Designing a minibinder against phosphoglycerate mutase

The target was phosphoglycerate mutase from Chloroflexota: MLILFYSFHTSSVDNEAGRASGHADVPLSALGRQQARELGQRYAAQPFDAVFSSDLQRAVLTAELAFADRLLPLVRDARLRECDYGNLTQAPFVQVERERRQHLMEPFPQGESVFMVVQRVGDFLRDILRDYDGKTIAVIGHGATRYGLEYWCHTASLEEIVFAPHEWRTSNIWRYEVQEENFTRRSFVP

The starting minibinder was: MITKREAAERFLKALKEGNSSNFEDLLEATVEAFKREGIDVEEALPGMDYPYAVGRVKLLAEEVLK

Co-folded model of the target and the binder:
Amino acid sequence: MLILFYSFHTSSVDNEAGRASGHADVPLSALGRQQARELGQRYAAQPFDAVFSSDLQRAVLTAELAFADRLLPLVRDARLRECDYGNLTQAPFVQVERERRQHLMEPFPQGESVFMVVQRVGDFLRDILRDYDGKTIAVIGHGATRYGLEYWCHTASLEEIVFAPHEWRTSNIWRYEVQEENFTRRSFVP
Amino acid sequence: MITKREAAERFLKALKEGNSSNFEDLLEATVEAFKREGIDVEEALPGMDYPYAVGRVKLLAEEVLK
């Protein structure tokens, strides 16, 4: 069993402008950089074997600032990226949210579907389970990345996960248990 | 309990200054103040995760102070 602690990247310039960045490689805001250091303080008592992030700079810098004093392997993985919103890249977030229901299985034009993100997160989880079984890791990622973790680690449908009633979280820390059984229950046999 | 105007002012000040001290508590208190005073935060923030909530609450706060 792998233990995975998950956090979103901290505030970006696009978050503060109400834009959905997708794969646009925008920086953290001044607030976001300070929040990343505080996230590190919240993790200070938790031992980790490695830290993974998406390869987008807002996630990379969050991980670097949060774990700067820890001397841990910091590994980038593009499978942890936010959904690619294609033609809606950096569009107003409320527009992307309105259209998301239509793009759970069908890609955003020139982009990805939410389920394509779930699939690449699953590939990531299988690989790290092989290398980190019995270990504890941290992952810094995005909104759609968390949908993938919920999908593989729990039993709710993608629709239930994505459209659950909104609950504000103040901690920015989720905990998941990853094991082989998570993937076998999602297999189908024709 | 703080008013929606007081919450909006504190939230925007903290954001402008890059002050992260208790910022998550301030975000939660701001959302609660907005809900108490009739702002439909759920309609304005559908399916929004924490990183996107900062920007959306900022826009709501600016609207409150107009």

All structures and binding effects described here were computed, and none was measured.

The first variant, G18A, was predicted to improve binding. In a binder loop, Gly18 had only grazed the target's Leu31 and Gln34. Alanine rested against target Ala30 and Leu31, and its backbone hydrogen-bonded to Gln34. The methyl group probably added a little nonpolar contact and restrained the loop. This design became the reference, the base for further changes.

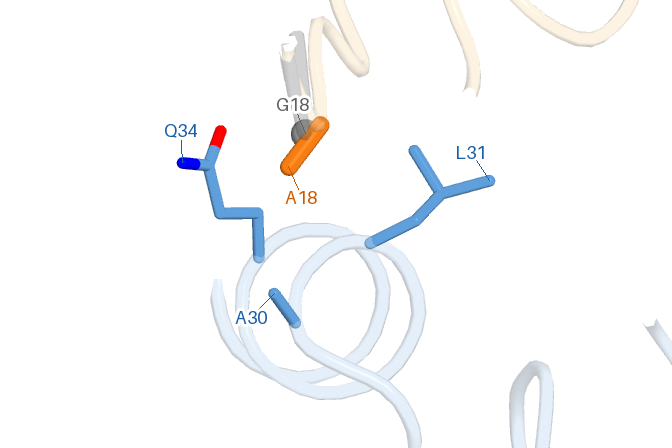
G18A beside target Ala30, Leu31 and Gln34, with the old side chain gray, the new one orange and target residues blue. Here and below, any dashes link polar atoms that lie close in one sampled model; the text goes by what most predictions agree on, which may be fewer bonds.

With F23M, in the binder's second helix, the modelled interaction got weaker. Phe23 had leaned on target Leu31, whereas methionine found no lasting partner, and binder Ala18 lost Leu31 too. A rigid ring may suit this patch better than a flexible chain. Phe23 stayed.

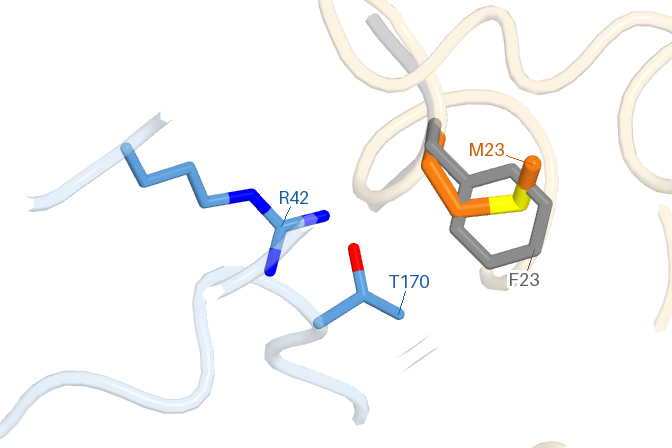
F23M, with the old binder overlaid on the new pose, and target Arg42 and Thr170.

L15I/S20A was predicted to be beneficial and became the reference. In the binder's first helix, Leu15 had packed against target Glu16, which isoleucine only brushed. At loop position 20, alanine gave up serine's hydrogen bonds to target Gln34 and Glu38 and lay against Gln34 and Gln35. Those bonds were apparently dispensable, but neither change could be credited alone.

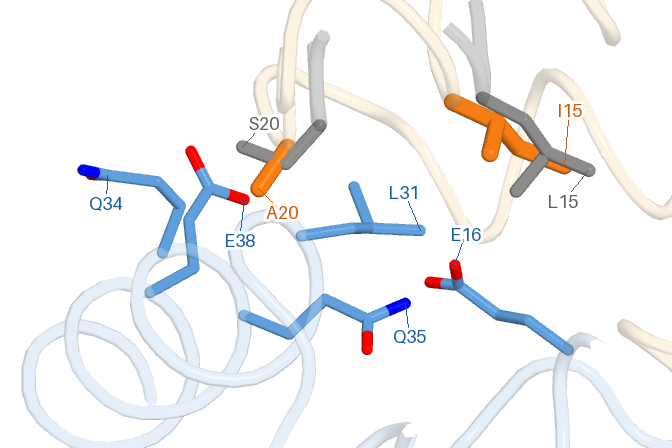
L15I/S20A with target Glu16, Leu31, Gln34, Gln35 and Glu38.

A18L was predicted to diminish binding. Binder Ala18 by now packed only against target Ala30, and leucine reached Leu31 as well, so the contacts did not explain the loss. The loop may accommodate bulk poorly, and alanine was retained.

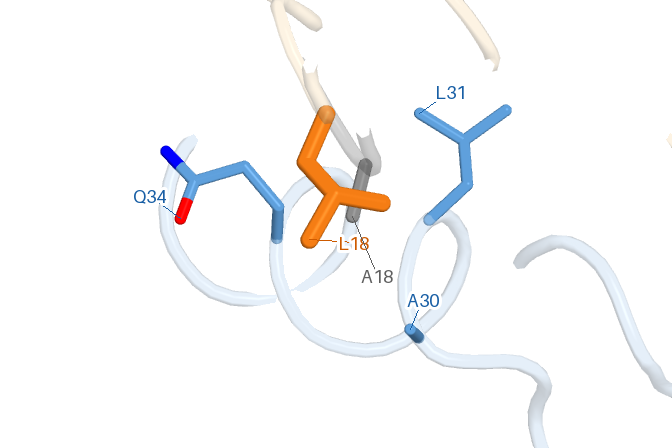
A18L with target Ala30, Leu31 and Gln34.

Y52Q, in the binder's third helix, was predicted to boost binding. Tyr52 had hydrogen-bonded to target Glu82 and touched Phe93. Glutamine kept only the Phe93 contact, while binder Pro51 gained one with target Asn15. The slimmer side chain perhaps let the helix settle better. The change was carried forward.

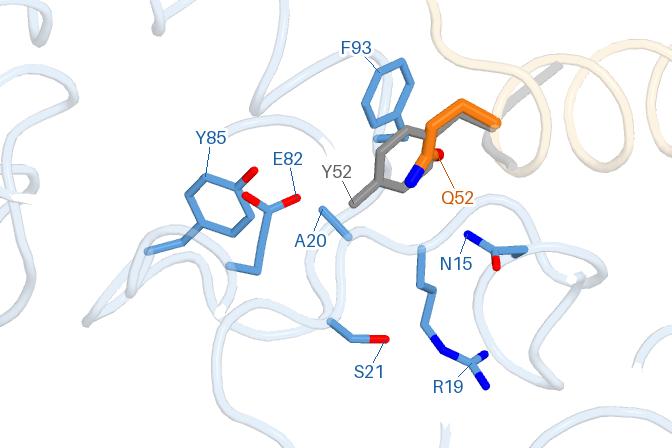
Y52Q with target residues including Asn15, Glu82, Tyr85 and Phe93.

The modelled interaction got stronger with L27K, in the second helix. Both side chains lay against target Trp168, but lysine can offer an aromatic ring a positive charge as well as a hydrocarbon stem, which may have helped. Binder Met48 gained contact with Trp168 and binder Tyr50 with target Asn172, although the salt bridge from binder Glu24 to target Arg42 disappeared. This became the reference.

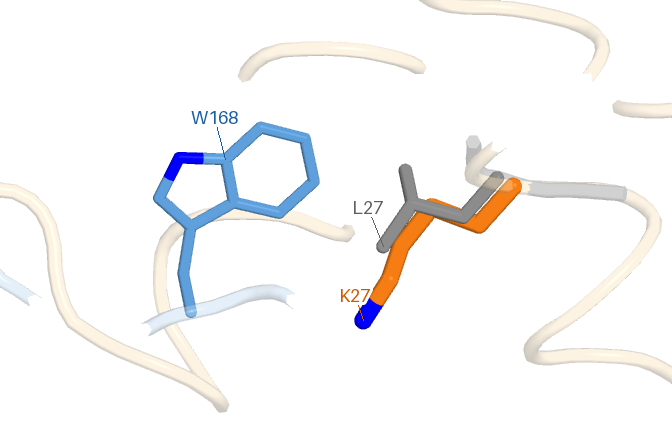
L27K with target Trp168.

N19D/A61S was predicted to be neutral and was not adopted. Binder loop residue 19 hardly reached target Leu31 as either asparagine or aspartate, and third-helix residue 61 had no persistent target contact in either form. Both seemed peripheral to the interface.

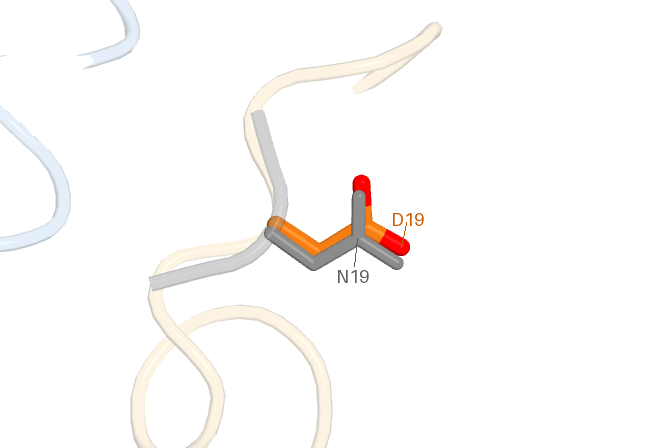
N19D, with no target residue near enough to draw.

K27L/G47Q was predicted to impair binding and was dropped. In the binder loop where Gly47 had made little contact, glutamine met target Val162 and hydrogen-bonded to the backbone of Ala164. Leu27 still touched target Trp168, but binder Glu42 lost its hydrogen bond and packing there, and binder Leu45 left target Phe93. Giving up the lysine plausibly contributed, though the two effects could not be separated.

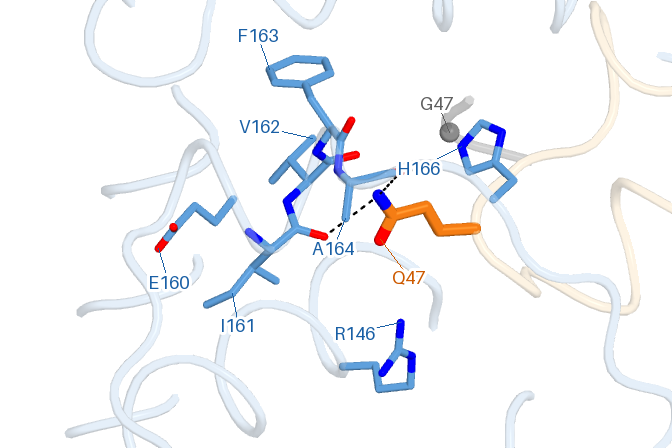
G47Q, with the old binder overlaid on the new pose, and target residues including Val162, Phe163 and Ala164.

A20H/P46I was predicted to be strongly deleterious. Binder His20 kept alanine's contacts with target Gln34 and Gln35 but not Glu38. Binder Pro46 had skimmed target Phe163, Ala164 and Pro165, while isoleucine held no steady contact, and nearby binder Glu42 came off target Trp168. Either bulk at 20 or a looser loop without proline could have been responsible. Neither change was kept.

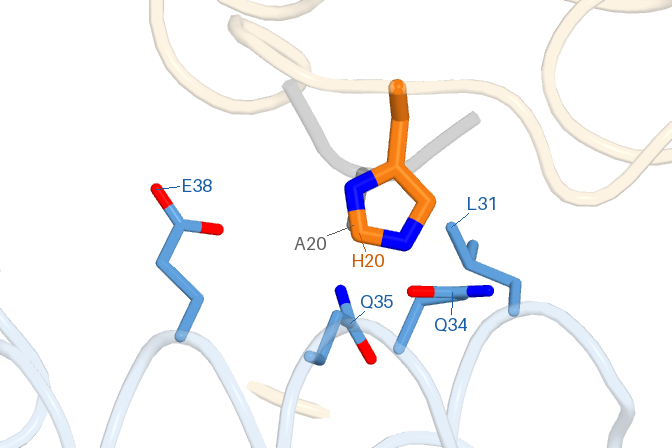
A20H with target Leu31, Gln34, Gln35 and Glu38.

K27L/P46S weakened the modelled interaction, so the reference stood. Binder Ser46 only grazed target Glu97, and Leu27 stayed on target Trp168. As with the earlier return to leucine, binder Glu24 regained its salt bridge to target Arg42, while binder Glu42 and Leu45 lost target Trp168 and Phe93, respectively. The salt bridge apparently could not compensate.

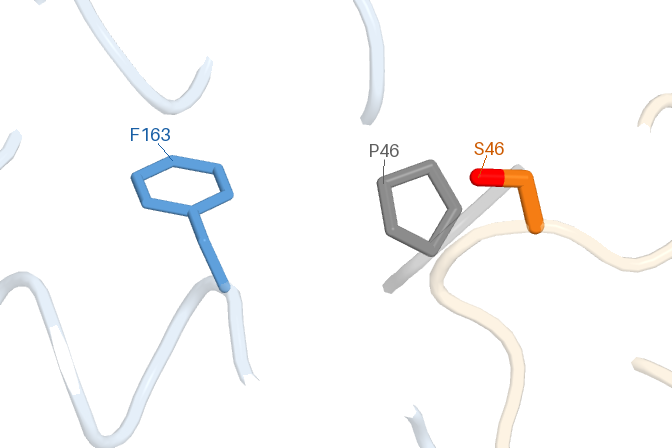
P46S with target Phe163.

For N19D/G47Q, predicted binding was essentially unchanged. Binder Asp19 remained at the fringe of target Leu31, and binder Gln47 again met target Val162 and bonded to the Ala164 backbone. The added contacts brought no evident net benefit, and the pair was set aside.

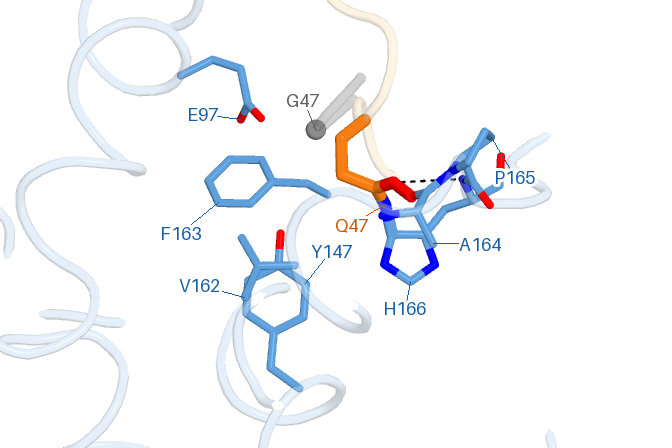
G47Q with target residues including Glu97, Tyr147, Val162 and Ala164.

G47Q alone was predicted to diminish binding sharply. Here glutamine merely brushed target Glu97, Phe163, Ala164 and His166, and target Trp168 lost both its contact with binder Lys27 and its hydrogen bond with binder Glu42. Why the same change was tolerated alongside N19D, which scarcely touched the target, was unclear. Gly47 stayed.

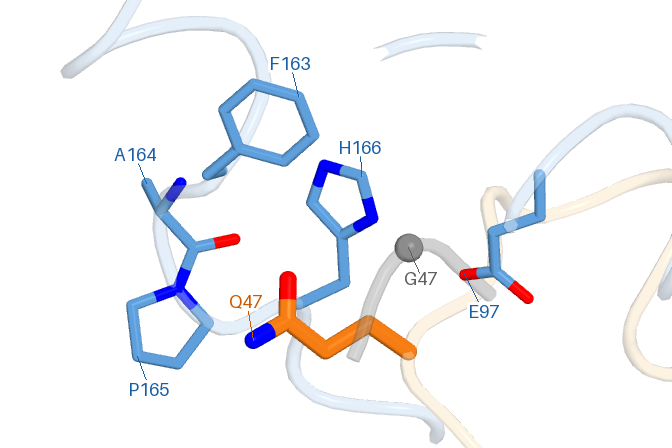
G47Q, with the old binder overlaid on the new pose, and target Glu97 and Phe163 through His166.

V54I, in the third helix, was predicted to be deleterious and was discarded. Both side chains made only glancing contact with target Ser11, Glu16 and Gln35. Binder Gly55 gained a backbone hydrogen bond to target Asn15, but binder Leu45 lost target Phe93. These mixed shifts offered no clear explanation.

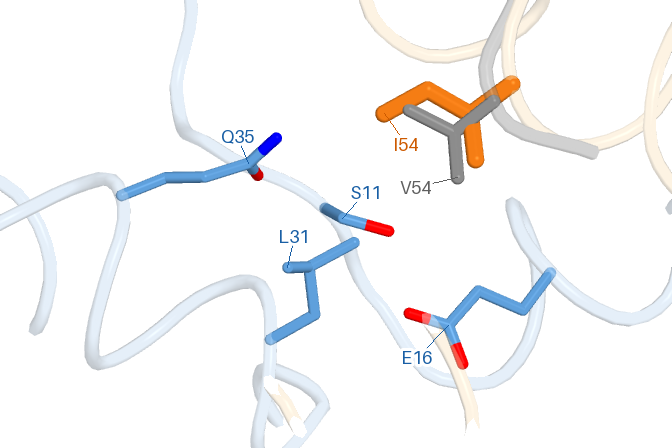
V54I with target Ser11, Glu16, Leu31 and Gln35.

F23M, now made on the current reference, was predicted to impair binding. This time methionine preserved the contact with target Leu31, and binder Glu42 gained a salt bridge to target Arg169. Merely reaching Leu31 therefore seemed insufficient, suggesting that the ring's shape mattered. Phenylalanine was kept.

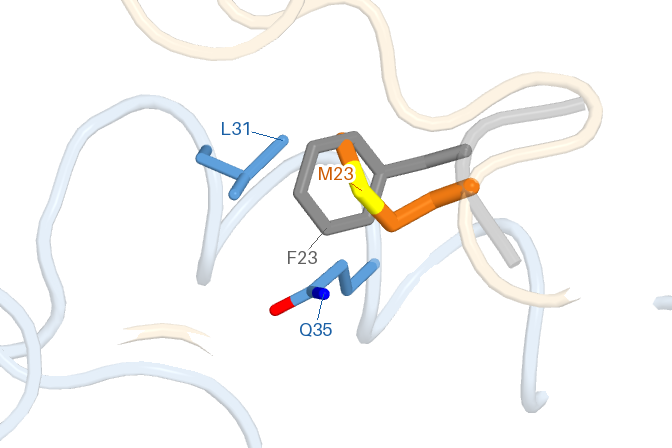
F23M with target Leu31 and Gln35.

With F23R, the modelled interaction became far weaker, and the change was rejected. The binder could not be placed reliably, so no new contacts could be read. A charged side chain was probably a poor substitute for phenylalanine against the target's nonpolar Leu31.

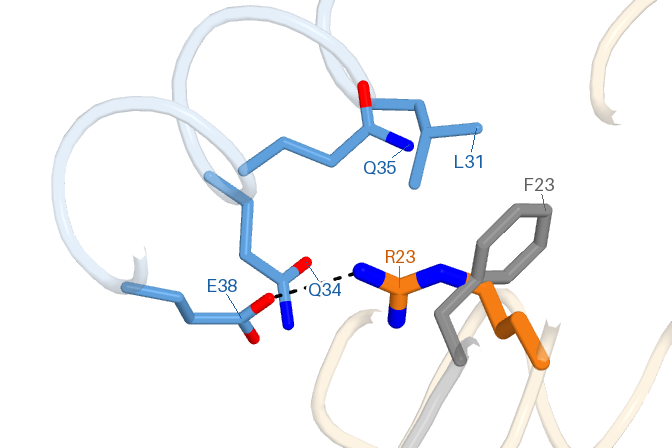
F23R with target Leu31, Gln34, Gln35 and Glu38.

L59R was predicted to impair binding severely. In the binder's third helix, Leu59 had lightly touched target Ala17 and Gly18, and arginine found no stable partner. Binder Glu42 and Leu45 also lost target Trp168 and Phe93, respectively, hinting at an indirect effect on the binder's fold or seating. Leucine was retained.

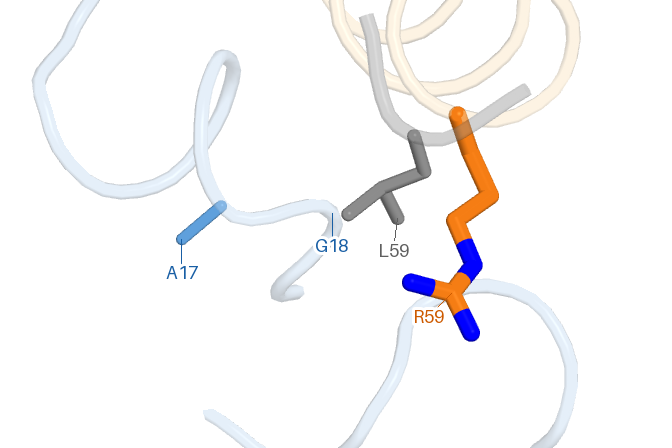
L59R with target Ala17 and Gly18.

The best design overall carried L15I/G18A/S20A/L27K/Y52Q. It was predicted to bind far better than the starting design, with a confidently modelled interface.

Its sequence was: MITKREAAERFLKAIKEANASNFEDLKEATVEAFKREGIDVEEALPGMDYPQAVGRVKLLAEEVLK

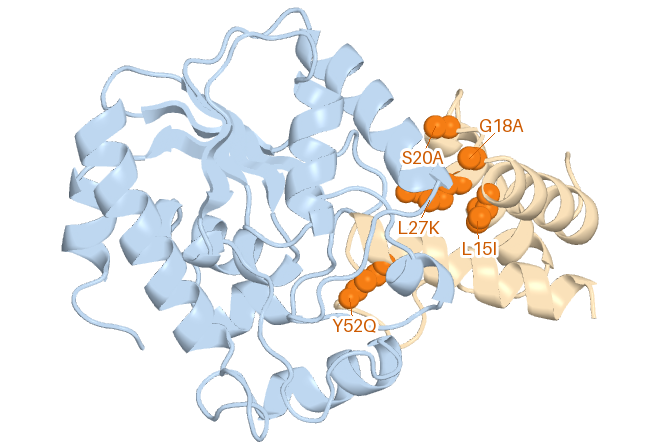
The whole final complex, with the target pale blue, the binder pale orange and side chains that differ from the start as orange spheres.

Along the target helix running through Ala30, Leu31, Gln34 and Glu38, the predictions favored small alanines at binder positions 18 and 20 and an aromatic Phe23 against Leu31, though Ala20 was introduced only together with Ile15. Around target Trp168, they favored lysine over leucine at binder position 27, accompanied by a hydrogen bond from binder Glu42 and packing from Val31, Met48, Tyr50 and Ala53. At target Phe93, they preferred glutamine to tyrosine at binder position 52, alongside binder Leu45 and Arg56. Binder Asp49, Tyr50 and Pro51 covered target Phe8, and binder Lys58 bonded to the backbone of target Glu16, but these positions were never varied.

The predictions argued against leucine at binder position 18, methionine or arginine at 23, isoleucine at 54 and arginine at 59. With less certainty, they favored leaving binder Pro46 and Gly47 alone. Extra hydrogen bonds or salt bridges did not reliably improve predicted binding, whereas every variant that broke the bond between binder Glu42 and target Trp168 fared worse.